# Shaping a nanobody against a bacterial histidine phosphatase family protein

The target is a bacterial protein of the histidine phosphatase family, and the sequence used may represent a single domain. The site consists mostly of loops, with contributions from helices and a strand.

Target sequence: MSVLVLVKHALPQIDPMVPANQWRLSEEGQHFSQVLAQRLAQYELDLIFSSVEPKAIETAQIVATALEKPFEVVKDLHEHDRNSVGFLEKKRFEASVAQFFNQPDLLTFGNETANQAHHRFSRAVMGIIEKYTDKNIVLITHGTVLTLFVSRLVGIEPFAFWKDLELPSWVVLSHPDLGLRSVCKSINNENANGGNRS

Starting nanobody sequence: EVQLVESGGGTVQPGGSLRLSCEVSGTGPRVQNYGWDRQAPGKQRELVATISRSGKTKYADSVKGRFAISRDKDKNTVYLEMNNLKPEDTAVYYCDVILIRRRSGDFYQSWGQGTQVTVSS

The two are predicted to dock like this:
Amino acid sequence: MSVLVLVKHALPQIDPMVPANQWRLSEEGQHFSQVLAQRLAQYELDLIFSSVEPKAIETAQIVATALEKPFEVVKDLHEHDRNSVGFLEKKRFEASVAQFFNQPDLLTFGNETANQAHHRFSRAVMGIIEKYTDKNIVLITHGTVLTLFVSRLVGIEPFAFWKDLELPSWVVLSHPDLGLRSVCKSINNENANGGNRS
Amino acid sequence: EVQLVESGGGTVQPGGSLRLSCEVSGTGPRVQNYGWDRQAPGKQRELVATISRSGKTKYADSVKGRFAISRDKDKNTVYLEMNNLKPEDTAVYYCDVILIRRRSGDFYQSWGQGTQVTVSS
Repeated sequence: MSVLVLVKHALPQIDPMVPANQWRLSEEGQHFSQVLAQRLAQYELDLIFSSVEPKAIETAQIVATALEKPFEVVKDLHEHDRNSVGFLEKKRFEASVAQFFNQPDLLTFGNETANQAHHRFSRAVMGIIEKYTDKNIVLITHGTVLTLFVSRLVGIEPFAFWKDLELPSWVVLSHPDLGLRSVCKSINNENANGGNRS
Repeated sequence: EVQLVESGGGTVQPGGSLRLSCEVSGTGPRVQNYGWDRQAPGKQRELVATISRSGKTKYADSVKGRFAISRDKDKNTVYLEMNNLKPEDTAVYYCDVILIRRRSGDFYQSWGQGTQVTVSS
């Protein structure tokens, strides 16, 4: 049985003088990428892909090295484009993200609508899984695009789902039918009913 | 909730020096980055200096070589040493922190009330 694993990258090093899409992993993020690799070993992965963003590439490199697999960087797996939006206060940020999900055709937050981000991410994902049938695949990507993809596949509320995804976290889908198998919202979550969705 | 209290502002002549302080208190050690921003009359707020949790510093080009940011972990206080002050440095200076939102790992920023720095010609 083949799986598609969608991973939210590990914790980046914040640099407020540089756009977020250029951030690299923090030392803590590097550590938890090693832990992530140990957790992903259970899926017997064949192929590893990463978004173009350095924090995703570095997460993927650590996982690939630990699992002794190569990885490839793929276009259009990057996060929702909001680099023109600076840091916001907590209430305003959460309200902006909620509105983004609730009004998916309107440009209310950042430089892409939710539908635009979903479309480009979904095209990249579908291109990969159509090319590599019967393979266990992991994509190292980001919280907002992962949420858009999964929430629309399974019909769940995107804001609540997005809000709970930690750095790193992952979702397991069956491949190729894209049925939800499990969600691991936190690398430190030890809910023990098989190590998958509990 | 995080609390930020700035102090050390005042009026100085061109070429003078000031040291700003920001006491950081409140909920939890989730602060990832500390900074100083400023807002001059009629202008947008701009980031002046930043220091990461690990101690790495960066500065806006307009203040490099004149300003120094530092942190005292024991006092949980962030400092901005401002030397060779110019009239264009006149602004309200705000301490800021960047925090990880609990569980999700997304980031948000919080600012203090500000302290006035005036460089009179």

All structures and binding effects described here are computed, not measured. Numbering is sequential along each chain and follows no antibody scheme.

In the starting model, the binder's CDR1, CDR2 and framework residue L47 meet the target loop from I14 to M17, while CDR3 reaches across the site. Each variant is compared with the baseline, the best design up to that point.

## CDR2 and the CDR3 loop

The first variant changes S to G at position 52 and I to R at position 100. Binder S52, in CDR2, only grazes target Q13, as binder I100, in CDR3, does target L11. Relative to the baseline, the pair is predicted to leave complex formation essentially unaffected. G52 has no lasting contact, while R100 rests against target L11 and forms a salt bridge with E28. A new salt bridge need not bring a net gain, and neither substitution is kept.

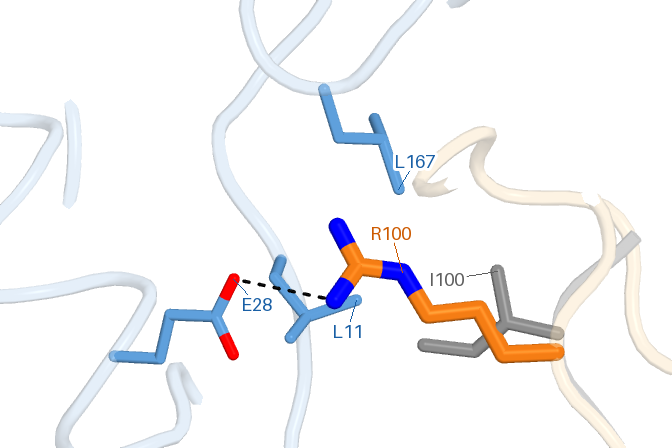
I to R at position 100, with the old side chain gray, the new one orange, and target L11, E28 and L167 blue. Each close-up shows one of several predicted models, with close polar atoms joined by dashes; the discussion ignores those that don't recur across predictions.

The next variant changes I to V at position 98 and D to Y at position 106, both in CDR3. Binder I98 touches target I14, P16 and F87, and D106 lies against target F93 and W162. Predicted binding improves, and both substitutions enter the baseline. V98 gives up P16, while Y106 keeps both aromatic neighbors, adds target K90 and E94, and hydrogen-bonds to E94. A ring plausibly suits this aromatic surface better than a carboxylate, although the two substitutions cannot be credited separately.

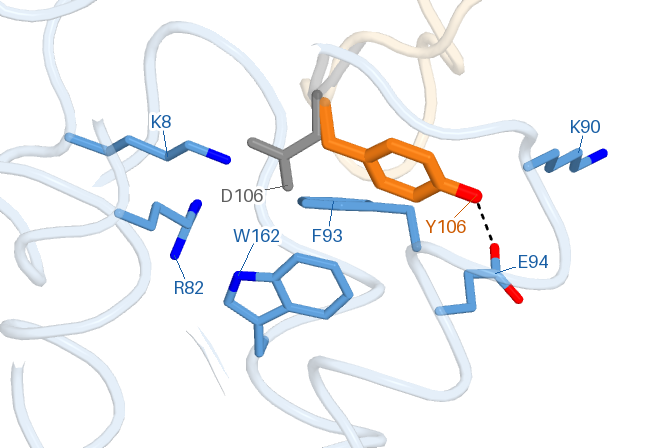
D to Y at position 106, with target residues including K90, F93, E94 and W162.

Another pair changes N to E at position 33, in CDR1, and S to D at position 104, in CDR3. Binder N33 touches target I14 and P16, while S104 hydrogen-bonds to target K8 and the backbone of K163. This is likely a far poorer binder than the baseline, by prediction, and is dropped. The model cannot place it reliably, so there are no contacts to interpret. Repulsion from target D15 or D164, or crowding at position 104, could contribute.

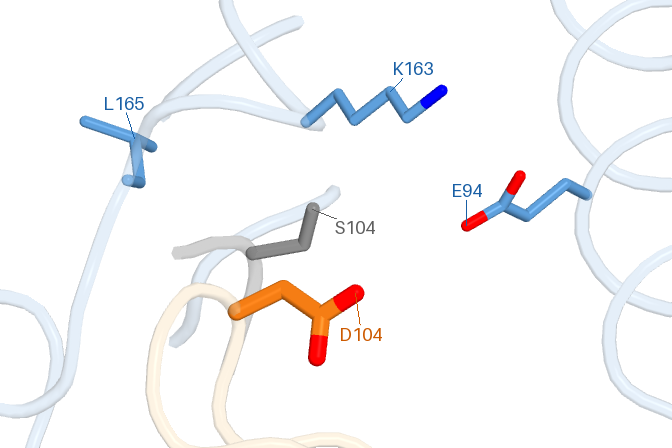
S to D at position 104, with target E94, K163 and L165.

Next, S to M at position 104 accompanies F to M at position 107. Binder S104 bonds to target K8 and K163, and F107 nestles among target L11, P12, I14, W23 and F87. The computed verdict is a loss, so the baseline stands. M104 touches K163 without the hydrogen bonds, and M107 retains only P12 and I14. Either the missing bonds or the less filled hydrophobic patch could be responsible.

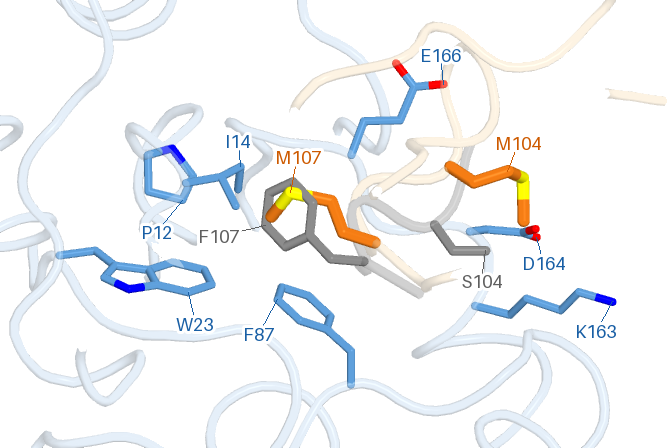
F to M at position 107 and S to M at position 104, with target residues including P12, I14, W23, F87 and K163.

## CDR3 against target residues 87 to 94

Y to L at position 106 replaces the binder ring that touches target K90, F93, E94 and W162. The predicted outcome for target engagement is a large loss, and tyrosine stays. L106 reaches only target W162 and K163, and the hydrogen bond to E94 disappears. Hydrophobicity alone appears insufficient here, probably because leucine lacks tyrosine's reach, flat face and hydroxyl.

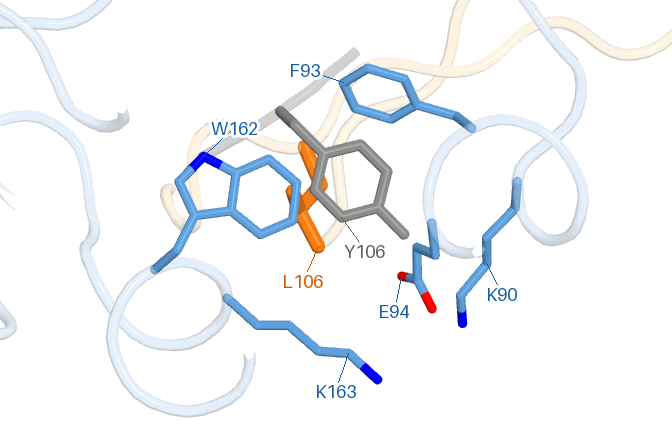
Y to L at position 106, with target K90, F93, E94, W162 and K163.

Q to K at position 109 alters a binder residue that leans on target F87 and shares a backbone hydrogen bond with L88. In the model, the substitution seems to favor complex formation, and it joins the baseline. K109 makes the same contacts, while binder R101 loses its salt bridge to target E94, so the contacts do not explain the gain. Longer-range attraction to target E89 is one possibility.

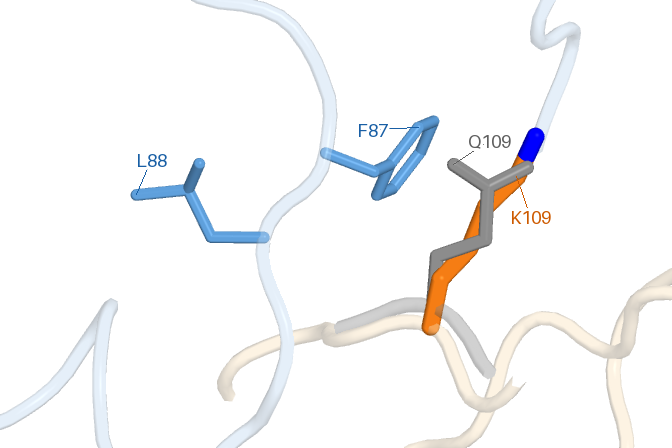
Q to K at position 109, with target F87 and L88.

Y to K at position 106 removes a ring that, in this baseline, touches target F93, E94 and W162 and hydrogen-bonds to E94. Predicted binding deteriorates, and the variant is set aside. K106 still touches F93 and W162 and bonds to the backbone of target W162 and L165, but it loses E94 and approaches the positive charge of target K8. Those costs may outweigh the new bonds.

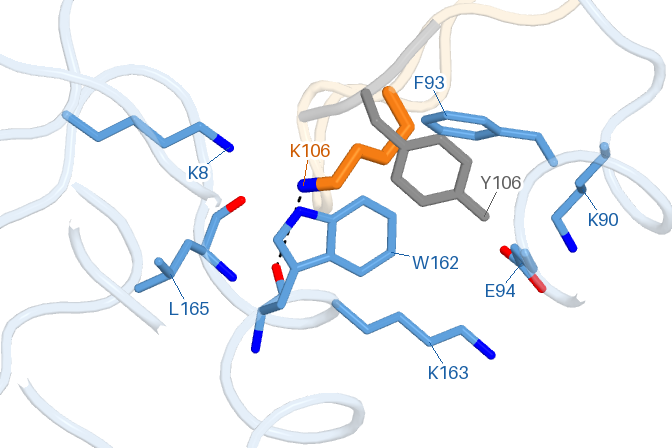
Y to K at position 106, with target residues including K8, F93, E94, W162 and L165.

## CDR3 around target residues 162 to 167

S to G at position 104 removes a binder side chain from a residue that touches target K163 and bonds to its backbone. The prediction is a likely better binder, and glycine is carried forward. The G104 backbone hydrogen-bonds to target K8 and to the backbones of K163 and L165. Binder R101 regains its salt bridge to target E94, and binder R103 forms one with target D164. Glycine's small size and conformational freedom probably let the two backbones fit more closely.

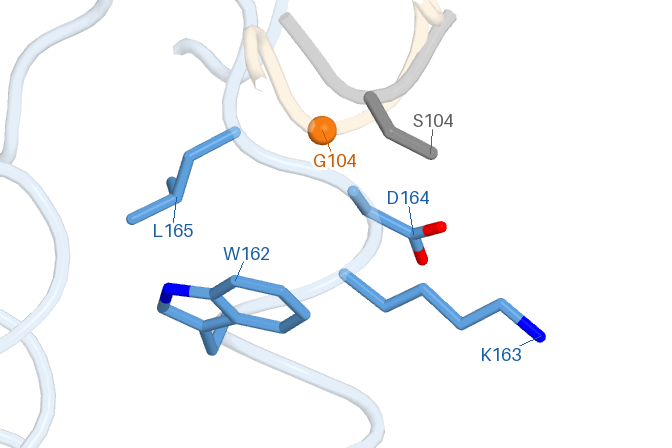
S to G at position 104, with target W162, K163, D164 and L165.

The following variant changes I to L at position 100 and R to K at position 101. Binder I100 grazes target L11. Binder R101 pairs with target E94 and bonds to the K163 backbone, but sits near the positive charges of K90 and K163. The computed verdict is neutral, and neither substitution is retained. L100 settles against L11, and K101 touches only K90. Lost attractions may be offset by reduced repulsion or better packing.

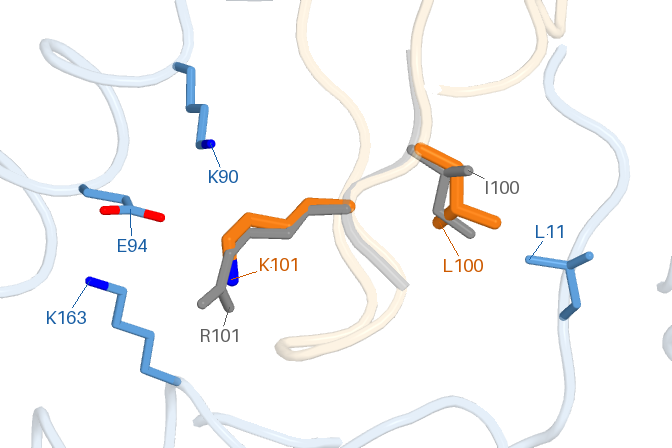
R to K at position 101 and I to L at position 100, with target L11, K90, E94 and K163.

G to R at position 104 is then combined with Y to W at position 106. Binder G104 bonds to target K8, K163 and L165, while Y106 touches target K90, F93, E94 and W162. The expected effect on engagement is a large loss, so both are discarded. R104 merely brushes target residues 163 to 166, and W106 keeps the packing but lacks the E94 hydrogen bond. Disrupted backbone pairing is a plausible cause, though tryptophan's share is unknown.

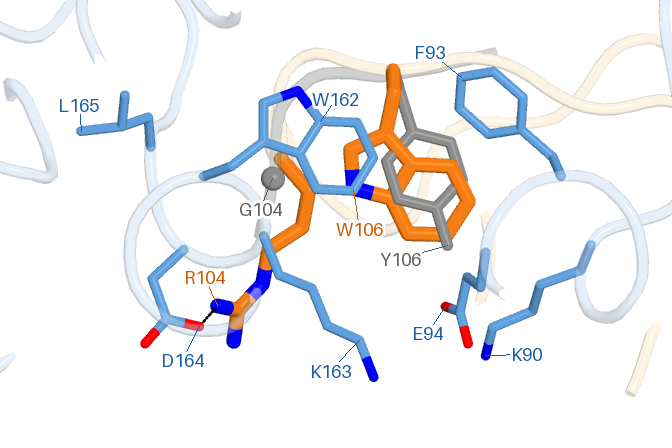
G to R at position 104 and Y to W at position 106, with target residues including F93, E94, W162, K163 and L165.

## The CDR3 base and neighboring loops

K to Y at position 109 revisits the binder residue beside target F87 and L88. Relative to the baseline, it is predicted to disfavor complex formation, and lysine remains. Y109 preserves both contacts, while binder F107 loses touch with target L167. These contacts explain little, but a preference for positive charge would fit lysine outperforming both glutamine and tyrosine.

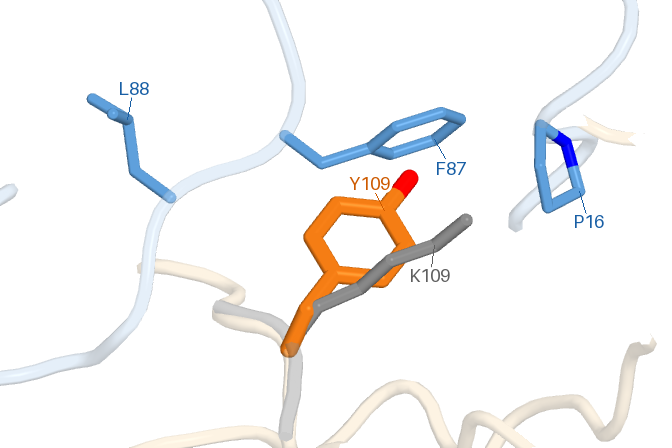
K to Y at position 109, with target P16, F87 and L88.

N to V at position 33 changes a CDR1 residue resting on target I14 and P16. Modelled binding remains comparable, and asparagine stays. V33 touches the same two residues, suggesting that this contact does not require an amide.

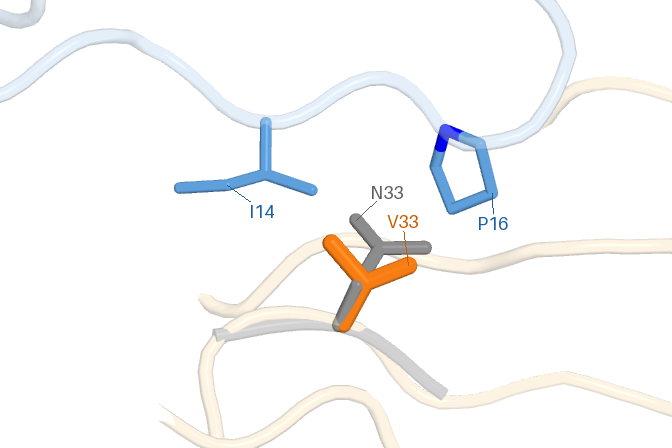
N to V at position 33, with target I14 and P16.

R to K at position 53 changes a CDR2 residue with no persistent target contact. The variant is predicted to be on par with the baseline and is not adopted. K53 also stays clear of the target, which probably explains why this charge-preserving substitution matters little.

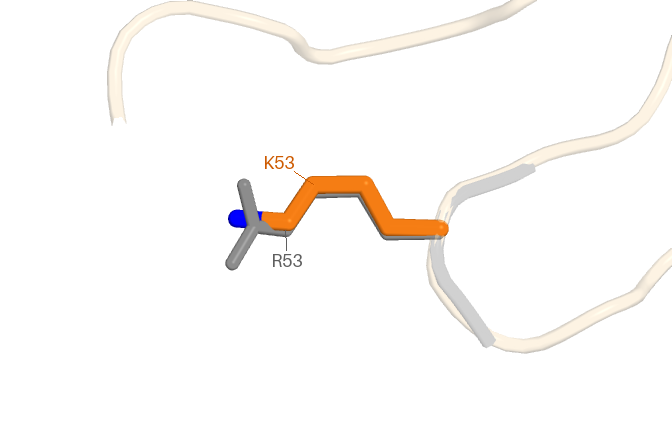
R to K at position 53, with no target residue near enough to be drawn.

## The center of CDR3

Y to H at position 106 exchanges the binder ring lying against target K90, F93, E94 and W162. The computed verdict is a loss, and tyrosine is retained. H106 touches target W162 and K163 and bonds to their backbones, while binder G104 loses its bonds to target K163 and L165. The smaller ring apparently fails to reach F93 and E94 and may unsettle the adjacent backbone pairing.

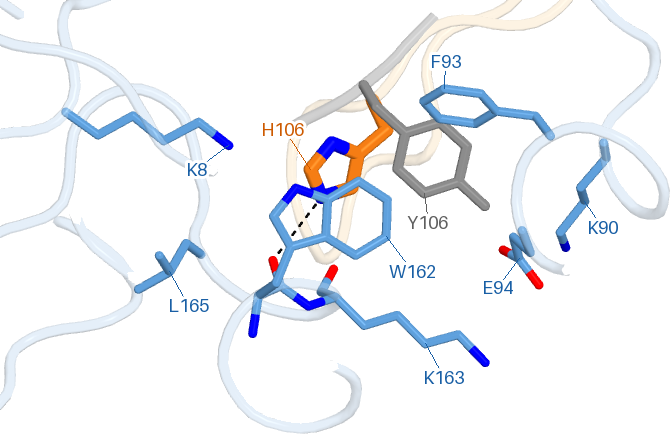
Y to H at position 106, with target residues including F93, E94, W162, K163 and L165.

G to T at position 104 comes with Y to Q at position 108. Binder G104 bonds to target K8, K163 and L165, and Y108 rests on target K90. The predicted outcome for engagement is a large loss, and the baseline is unchanged. No reliable arrangement of the complex emerges. A branched side chain may obstruct the close approach that glycine allows, but removing the ring at position 108 could also matter.

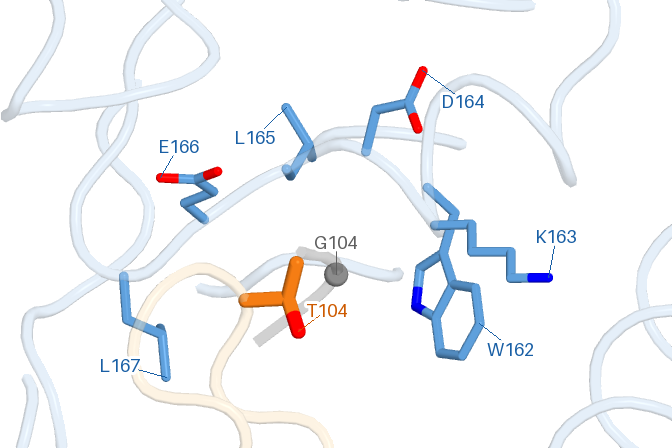
G to T at position 104, with target residues W162 through L167.

## The whole interface

The best design carries I to V at position 98, S to G at position 104, D to Y at position 106 and Q to K at position 109. It is predicted to bind far better than the starting nanobody, and its interface is modelled with confidence.

Final sequence: EVQLVESGGGTVQPGGSLRLSCEVSGTGPRVQNYGWDRQAPGKQRELVATISRSGKTKYADSVKGRFAISRDKDKNTVYLEMNNLKPEDTAVYYCDVVLIRRRGGYFYKSWGQGTQVTVSS

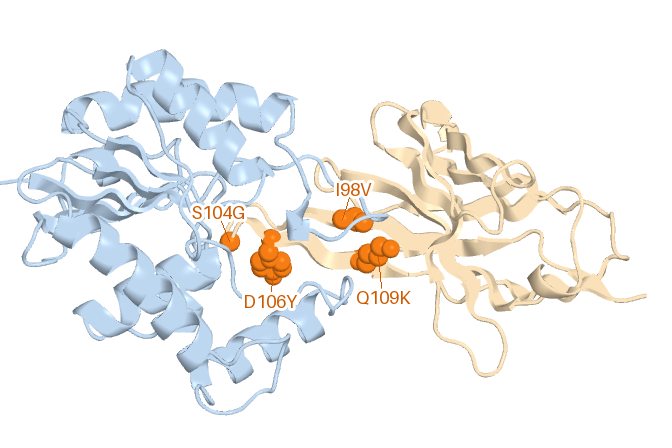
The final complex, with the target pale blue, the binder pale orange and side chains that differ from the start as orange spheres.

The predictions favor an interface carried largely by CDR3. Glycine at binder position 104 pairs with the backbone of target K163 and L165. Tyrosine at 106 combines packing against target F93 and W162 with a hydrogen bond to E94. Lysine is preferred at 109, for uncertain reasons. Phenylalanine at 107 covers the hydrophobic patch around target W23 and F87, although its contribution is never isolated.

The models tolerate valine at binder position 33, lysine at 53, and the paired substitutions tried at 52, 100 and 101, without gain. They disfavor leucine at 106 strongly, and also lysine or histidine there and tyrosine at 109. Side chains larger than serine at 104 look best avoided, with the caution that each is tested alongside a second substitution.